Student: The target is the LSU rRNA 2'-O-methyl-C2498 methyl transferase RlmM, from Gammaproteobacteria.

Target sequence: MNKVVLLCRPGFEKECAAEITDKAGKREIFGFARVKENTGYVIYECYQPEDGEKLISELPFSSLIFARQWFVVGELLQHLPPEDRITPIVGMLQGVVEKGGELRVEVADTNESKELMKFCRKFTVPLRAALRDAGVLTHYETPKRPVVHVFFIAPGCCYTGLFART

Starting minibinder: MKISKGKIKVSKKELKAFLKKYGYKNAKELLKDFKKIAKKYGLDDYKNGFKDIIILLMEKKKKNGIEIKYKESILFHRVVKFVYEKLQ

Folding the sequences together gives this model.
Amino acid sequence: MNKVVLLCRPGFEKECAAEITDKAGKREIFGFARVKENTGYVIYECYQPEDGEKLISELPFSSLIFARQWFVVGELLQHLPPEDRITPIVGMLQGVVEKGGELRVEVADTNESKELMKFCRKFTVPLRAALRDAGVLTHYETPKRPVVHVFFIAPGCCYTGLFART
Amino acid sequence: MKISKGKIKVSKKELKAFLKKYGYKNAKELLKDFKKIAKKYGLDDYKNGFKDIIILLMEKKKKNGIEIKYKESILFHRVVKFVYEKLQ
Repeated sequence: MNKVVLLCRPGFEKECAAEITDKAGKREIFGFARVKENTGYVIYECYQPEDGEKLISELPFSSLIFARQWFVVGELLQHLPPEDRITPIVGMLQGVVEKGGELRVEVADTNESKELMKFCRKFTVPLRAALRDAGVLTHYETPKRPVVHVFFIAPGCCYTGLFART
Repeated sequence: MKISKGKIKVSKKELKAFLKKYGYKNAKELLKDFKKIAKKYGLDDYKNGFKDIIILLMEKKKKNGIEIKYKESILFHRVVKFVYEKLQ
């Protein structure tokens, strides 16, 4: 995976983007930041296919001023059918080598995201069940295993990824 | 927990210029503003809240019309951390 989601305080996206570009570049992990003002997140897209995992393993998160959280993601899922968002998400995640021990369905913490937050809370229950049934998650929460992240930017659009716990 | 490996260095010139730019008479006034923000937002556990307090301080200055871009924000973080570590 080559994309890193960074959650930040809304209004600090440009600073968050500048920081990750600078600090990743100093480690020769080159890419570009995708920024939209007041969204509370930044996507750092590495040029090399597996540099997302490399970045998280090599750059200490504690060194980041503007990031509140980060995780590695794959390609953006778009146009998720309102009647079945679960099947496309499960399909994206079935190729994982190691089972996740927890599911986190997330959205950036902005005032504009309040309805999306409500959706994400409700959606987490059936998605967890489906991911357990598909063998993407362990049957019970398993703290030693990676976290499955599903990050919504709109009701029909999300990033998915598997991130080792820190 | 991250253990700090060394002390943050801020020159006397950098500190003086920072305090003047952001409207502080001295480092004690900066620390007072830091602690006021921490208390207001329930971030009194400075080990876990330090980053957020600095961001909220910068937000306060931005709202008062002071522009803070990435390079200024690095200095802002360094100076606030330096003052906190020296005066606590």

Tutor: Every structure and effect here comes from computer prediction rather than measurement.

Student: The first round is K62F+S73M. Binder Lys62 lies against target Phe12 and forms a salt bridge with target Glu15, while binder Ser73 touches target Phe66. What happens?

Tutor: The predicted effect is strongly negative, and no reliable binding arrangement emerges. Phenylalanine cannot keep the salt bridge, and methionine may crowd Phe66; either could be responsible.

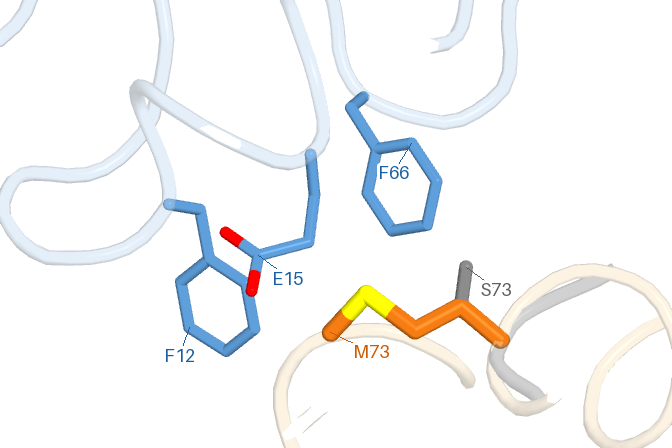
S73M near target Phe12, Glu15 and Phe66, with the old side chain gray, the new one orange and target residues blue. Dashes in these pictures mark polar contacts in a single prediction; a bond that most other predictions lack is treated as absent in the text.

Student: What about I55M+E59Y? Binder Ile55 rests on target Arg9, Phe12 and Phe66. Binder Glu59 touches the same Arg9 and Phe12, pairing its charge with the arginine.

Tutor: These replacements are expected to hurt badly, leaving the binder's placement uncertain. Tyrosine removes the charge pair, and the longer methionine may fit less well.

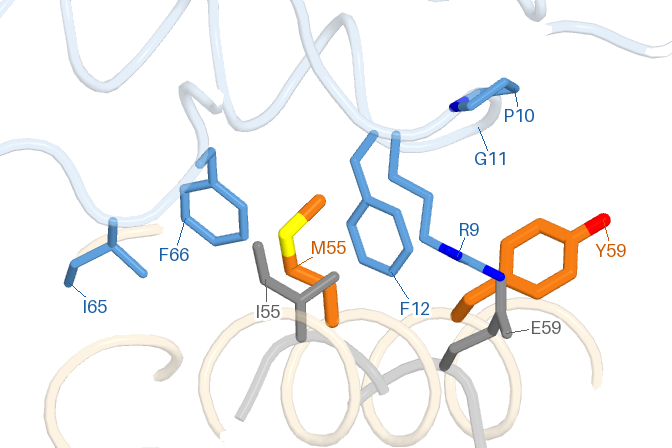
I55M+E59Y with target Arg9, Phe12 and Phe66.

Student: I55V+K62R shortens the binder side chain against target Arg9, Phe12 and Phe66, and changes the one paired with target Glu15.

Tutor: The predicted effect is positive, so this becomes the template. Binder Val55 retains isoleucine's contacts. Binder Arg62 keeps both Phe12 and the salt bridge, and adds a hydrogen bond to the backbone of target Gly11. Arginine's broad, donor-rich tip may anchor that loop better, though valine could also contribute.

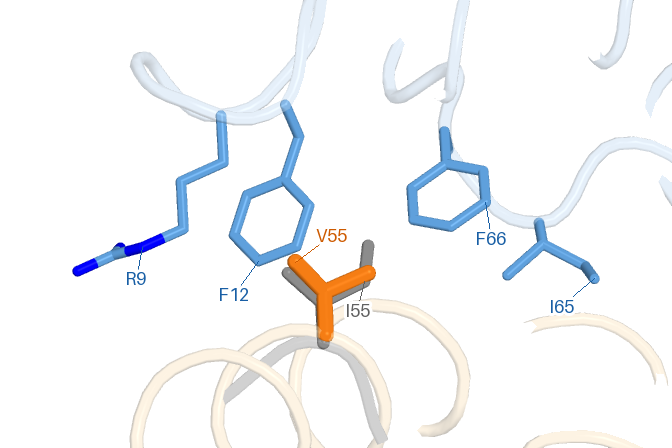
I55V with target Arg9, Phe12, Ile65 and Phe66.

Student: And I53L+E59K? Binder Ile53 has no consistent target contact, whereas binder Glu59 bridges to target Arg9.

Tutor: That is expected to hurt. Leu53 makes no lasting contact either, and Lys59 touches target Phe12 but loses Arg9. Binder Glu67 also ends up near target Glu15. The lost salt bridge and those neighboring negative charges probably both cost something.

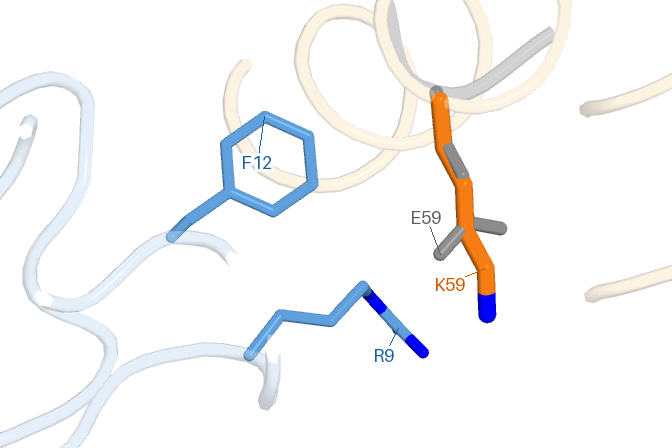
E59K with target Arg9 and Phe12.

Student: In M58L+K69R, binder Met58 starts against target Phe12 and Phe66, and binder Lys69, in a loop, only grazes target Glu15.

Tutor: The predicted effect is neutral, and the template stays. Leu58 meets both rings, and Arg69 remains marginal. Another hydrophobic side chain of similar size apparently serves at 58.

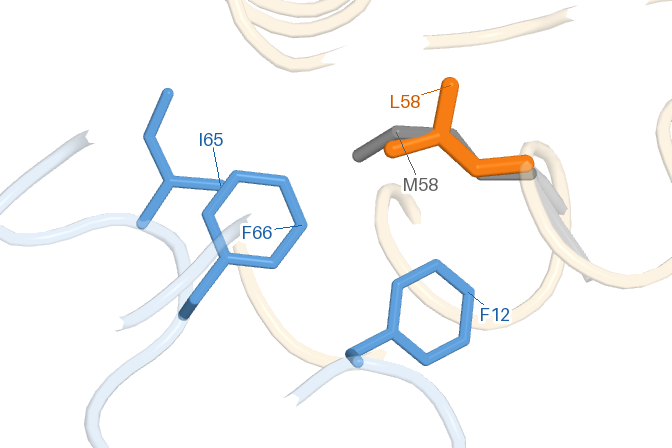
M58L with target Phe12, Ile65 and Phe66.

Student: How does D52N+E59R fare? Binder Asp52 just brushes target Arg68, and binder Glu59 is the partner of target Arg9.

Tutor: It is expected to hurt greatly, with no dependable model of the complex. An arginine facing Arg9 probably turns attraction into repulsion, and asparagine removes another negative charge near the target's arginines.

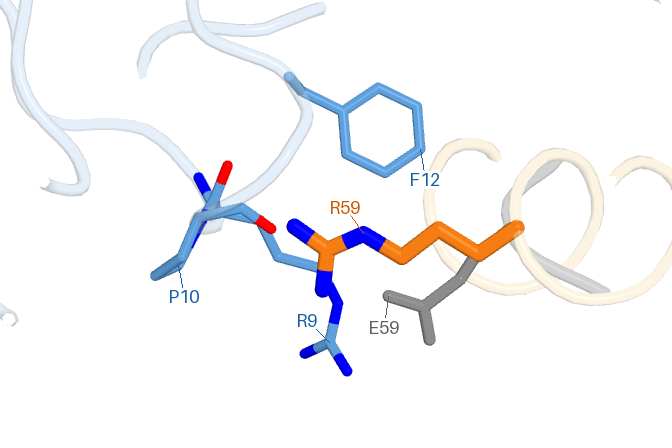
E59R overlaid on the template's pose, with target Arg9, Pro10 and Phe12.

Student: Consider K51E+R62W. In the template, binder Lys51 hydrogen-bonds to the backbone of target Phe61 and Leu64 and leans on Leu64 and Ile65. Binder Arg62 engages target Gly11, Phe12 and Glu15.

Tutor: A large negative effect is predicted, and the binder finds no convincing position. Glutamate cannot donate hydrogen bonds to backbone carbonyls as lysine can, and tryptophan has no charge for Glu15, so both anchors may be lost.

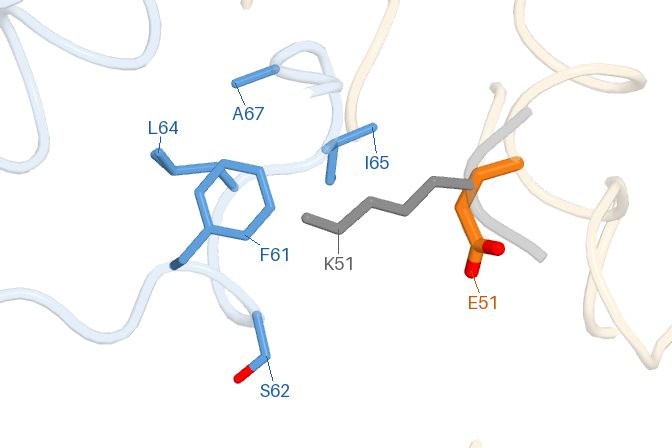
K51E with target Phe61, Leu64, Ile65 and Ala67.

Student: E59Q+R62F replaces the binder's partners for target Arg9 and Glu15, both of which also touch target Phe12.

Tutor: The pair is expected to hurt severely, and the docking becomes unreliable. Glutamine's similar shape and phenylalanine's potential for ring stacking seem unable to compensate for the missing charges.

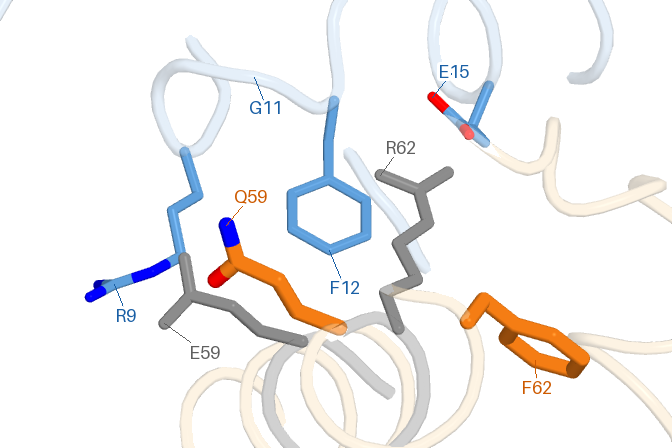
E59Q+R62F with target Arg9, Gly11, Phe12 and Glu15.

Student: What if those same salt-bridging binder residues undergo E59I+R62S?

Tutor: The predicted effect is strongly negative, although there is a complex to inspect. Ile59 keeps only target Phe12, and Ser62 has no stable contact. Binder Met58 also loses Phe12, while binder Ile74 picks up target Ile65. This suggests that the charged residues help hold the binder's third helix against the Phe12 loop.

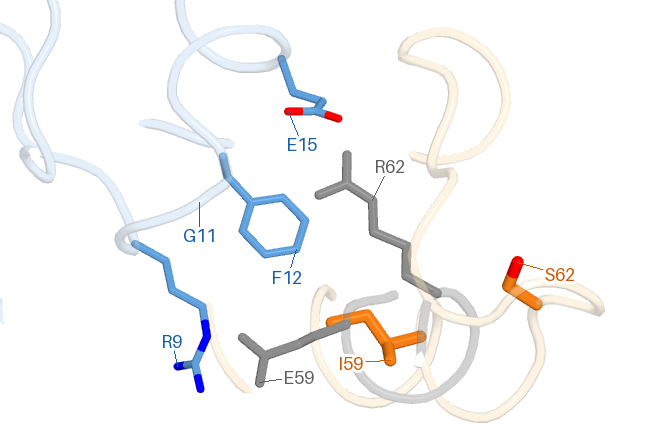
E59I+R62S with target Arg9, Gly11, Phe12 and Glu15.

Student: Next is L56Y+S73E. Binder Leu56 lies along target Arg9, and binder Ser73 sits against target Phe66.

Tutor: Expect these to hurt considerably; the prediction cannot place the binder with confidence. Glutamate brings a charge up to a hydrophobic ring, and tyrosine may be too bulky beside Arg9.

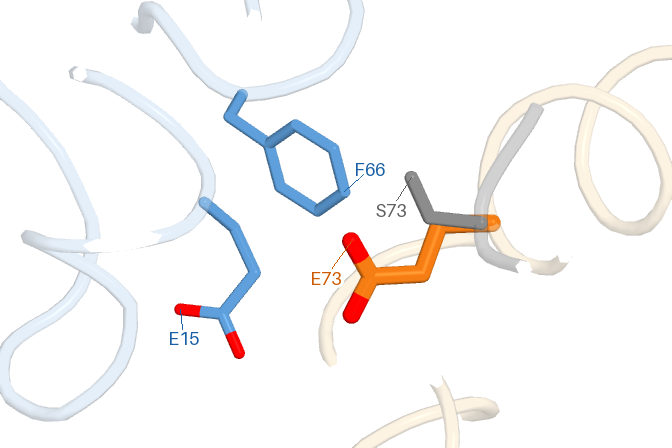
S73E with target Glu15 and Phe66.

Student: And K69R+Y70Q? Binder Lys69 hardly reaches target Glu15. Binder Tyr70 covers Ala18, Glu19 and Asp22 on a target helix, hydrogen-bonding to Asp22.

Tutor: The predicted effect is very negative, with no trustworthy pose. K69R appeared in a neutral round, so Y70Q is the likelier cause. Glutamine can hydrogen-bond but lacks the ring's broad packing surface.

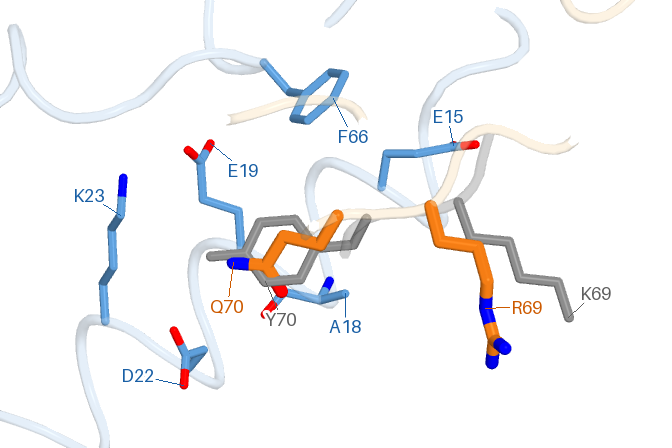
K69R+Y70Q with target Glu15, Ala18, Glu19 and Asp22.

Student: What about G49Q+L75V? Neither binder Gly49, in the third helix, nor Leu75, in the fourth, has a persistent target contact.

Tutor: These are expected to help, and they join the template. The new residues make no persistent contact either, so the interface doesn't explain the gain. Glutamine favors helices more than glycine does and might steady the fold, but its effect cannot be separated from valine's.

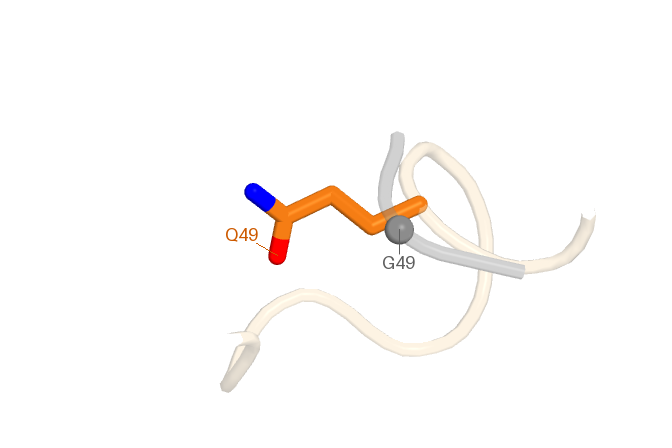
G49Q, with no target residue close enough to draw.

Student: R62E+Y70E changes the binder arginine paired with target Glu15 and the tyrosine bonded to target Asp22.

Tutor: The prediction is sharply negative, and no clear binding mode remains. Both glutamates would face the acidic helix carrying target Glu15, Glu19 and Asp22, so repulsion probably compounds the lost contacts.

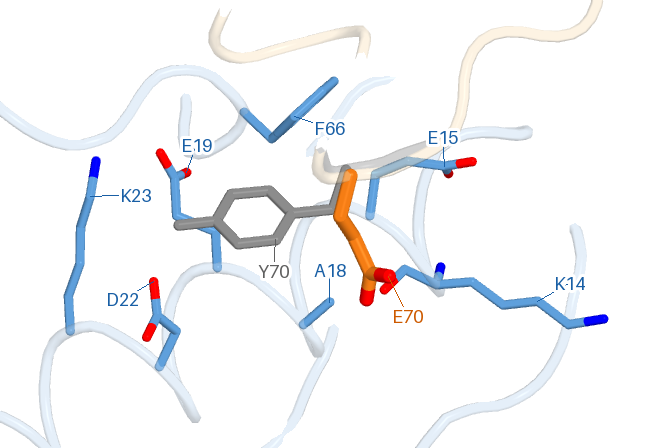
Y70E overlaid on the template's pose, with target Glu15, Ala18, Glu19 and Asp22.

Student: In L56S+S73D, the binder's original residues touch target Arg9 and Phe66, respectively.

Tutor: That is expected to hurt a great deal. Ser56 hydrogen-bonds to Arg9 and Asp73 still meets Phe66, but binder Glu59 stops packing against Arg9. The new bond may be a poor trade for leucine's nonpolar surface, and aspartate is probably costly to bury beside a ring.

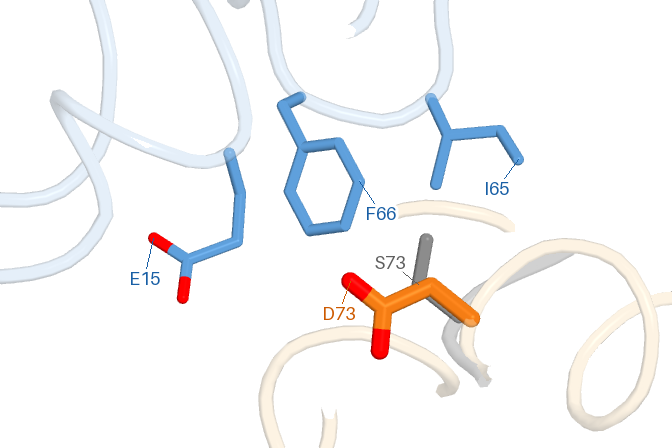
S73D with target Glu15, Ile65 and Phe66.

Student: How about E59K+K69E? It reverses the binder charge paired with target Arg9 and the one skimming target Glu15.

Tutor: The predicted effect is heavily negative, and the binder's position is unresolved. Each replacement could put like charges together. E59K did less damage alongside I53L, which hints that Glu69 adds a penalty, though the templates differ.

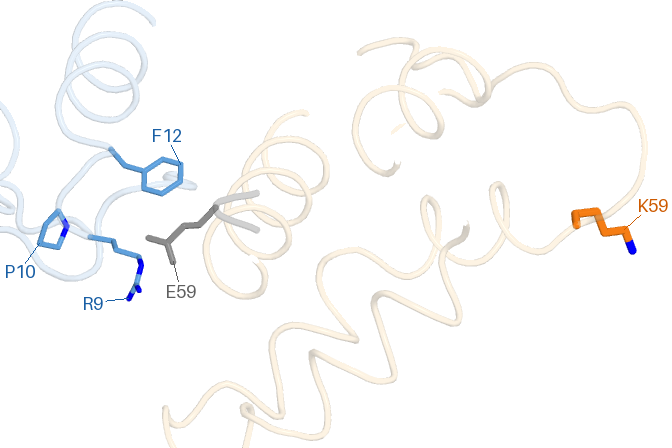
E59K overlaid on the template's pose, with target Arg9, Pro10 and Phe12.

Student: Take V55M+L56D. Binder Val55 nestles among target Arg9, Phe12 and Phe66, and binder Leu56 flanks that arginine.

Tutor: It is expected to hurt substantially. Met55 keeps valine's partners, Asp56 forms a salt bridge with Arg9, and binder Asp52 gains bridges to target Arg9 and Arg68. However, binder Met58 loses Phe12, and binder Arg62 loses its bond to target Gly11. The helix may shift toward the arginines at the expense of more valuable contacts.

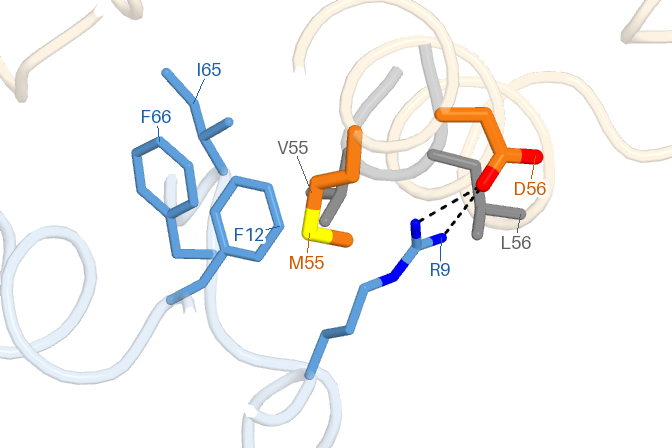
V55M+L56D with target Arg9, Phe12, Ile65 and Phe66.

Student: And R62E+Y70H, replacing the binder residues that hold target Glu15 and Asp22?

Tutor: A strongly negative effect is predicted, without a credible docked structure. Glu62 probably repels Glu15. Histidine is aromatic but may not reach Asp22, though this pairing cannot show whether it would be tolerated alone.

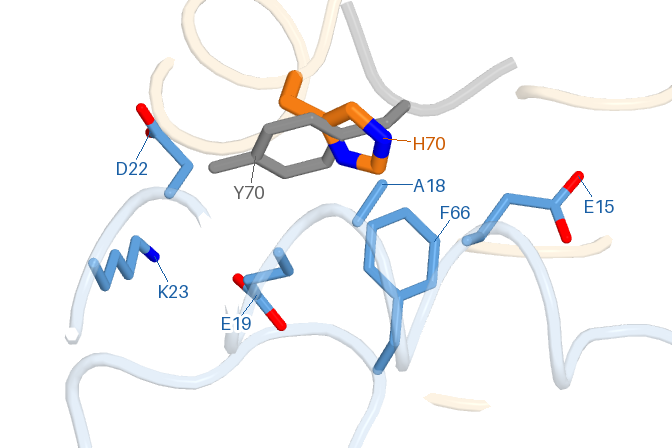
Y70H with target Glu15, Ala18, Glu19 and Asp22.

Student: What does L56E+R62S do? Binder Leu56 contacts target Arg9, and binder Arg62 spans target Gly11, Phe12 and Glu15.

Tutor: It is expected to hurt markedly, leaving the pose in doubt. Serine is probably too short to do arginine's job, and any attraction between Glu56 and Arg9 appears insufficient to make up for it.

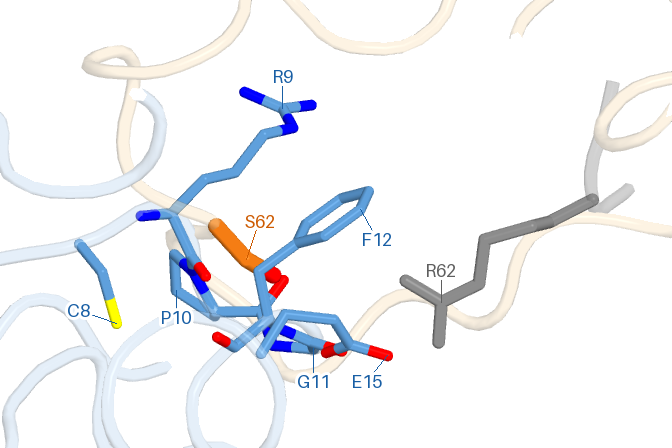
L56E+R62S's serine replacement, R62S, overlaid on the template's pose with target Gly11, Phe12 and Glu15.

Student: Which design is best overall?

Tutor: The template carrying G49Q+I55V+K62R+L75V. It is predicted to be far better than the start, with a confidently modelled interface.

Its sequence is: MKISKGKIKVSKKELKAFLKKYGYKNAKELLKDFKKIAKKYGLDDYKNQFKDIIVLLMEKKRKNGIEIKYKESIVFHRVVKFVYEKLQ

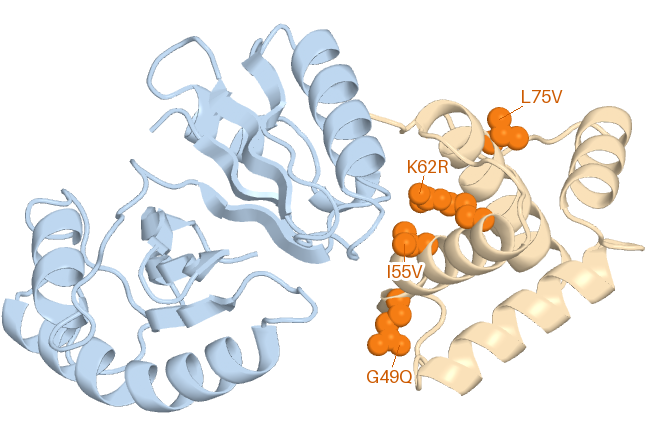
The final complex, with the target pale blue, the binder pale orange and side chains that differ from the start as orange spheres.

Student: So what does this target want from a binder?

Tutor: The predictions favor hydrophobic packing on target Phe12 and Phe66, flanked by matching charges. On the binder, that means valine at 55, methionine or leucine at 58, and a small, uncharged Ser73. Glu59 and Leu56 meet target Arg9, while Arg62 reaches target Glu15 and the Gly11 backbone.

Binder Tyr70 supplies a ring and a hydroxyl for the target helix around Asp22. Binder Lys51 bonds to the backbone of target Leu64 and Ala67, and both it and the untested His77 touch target Ile65. Away from the interface, Gln49 and Val75 are favored together.

Because the replacements come in pairs, individual roles remain inferences. Still, the predictions argue against removing or reversing the binder's charges at 51, 59 and 62, placing acids at 70 or 73, and trading established packing for extra salt bridges.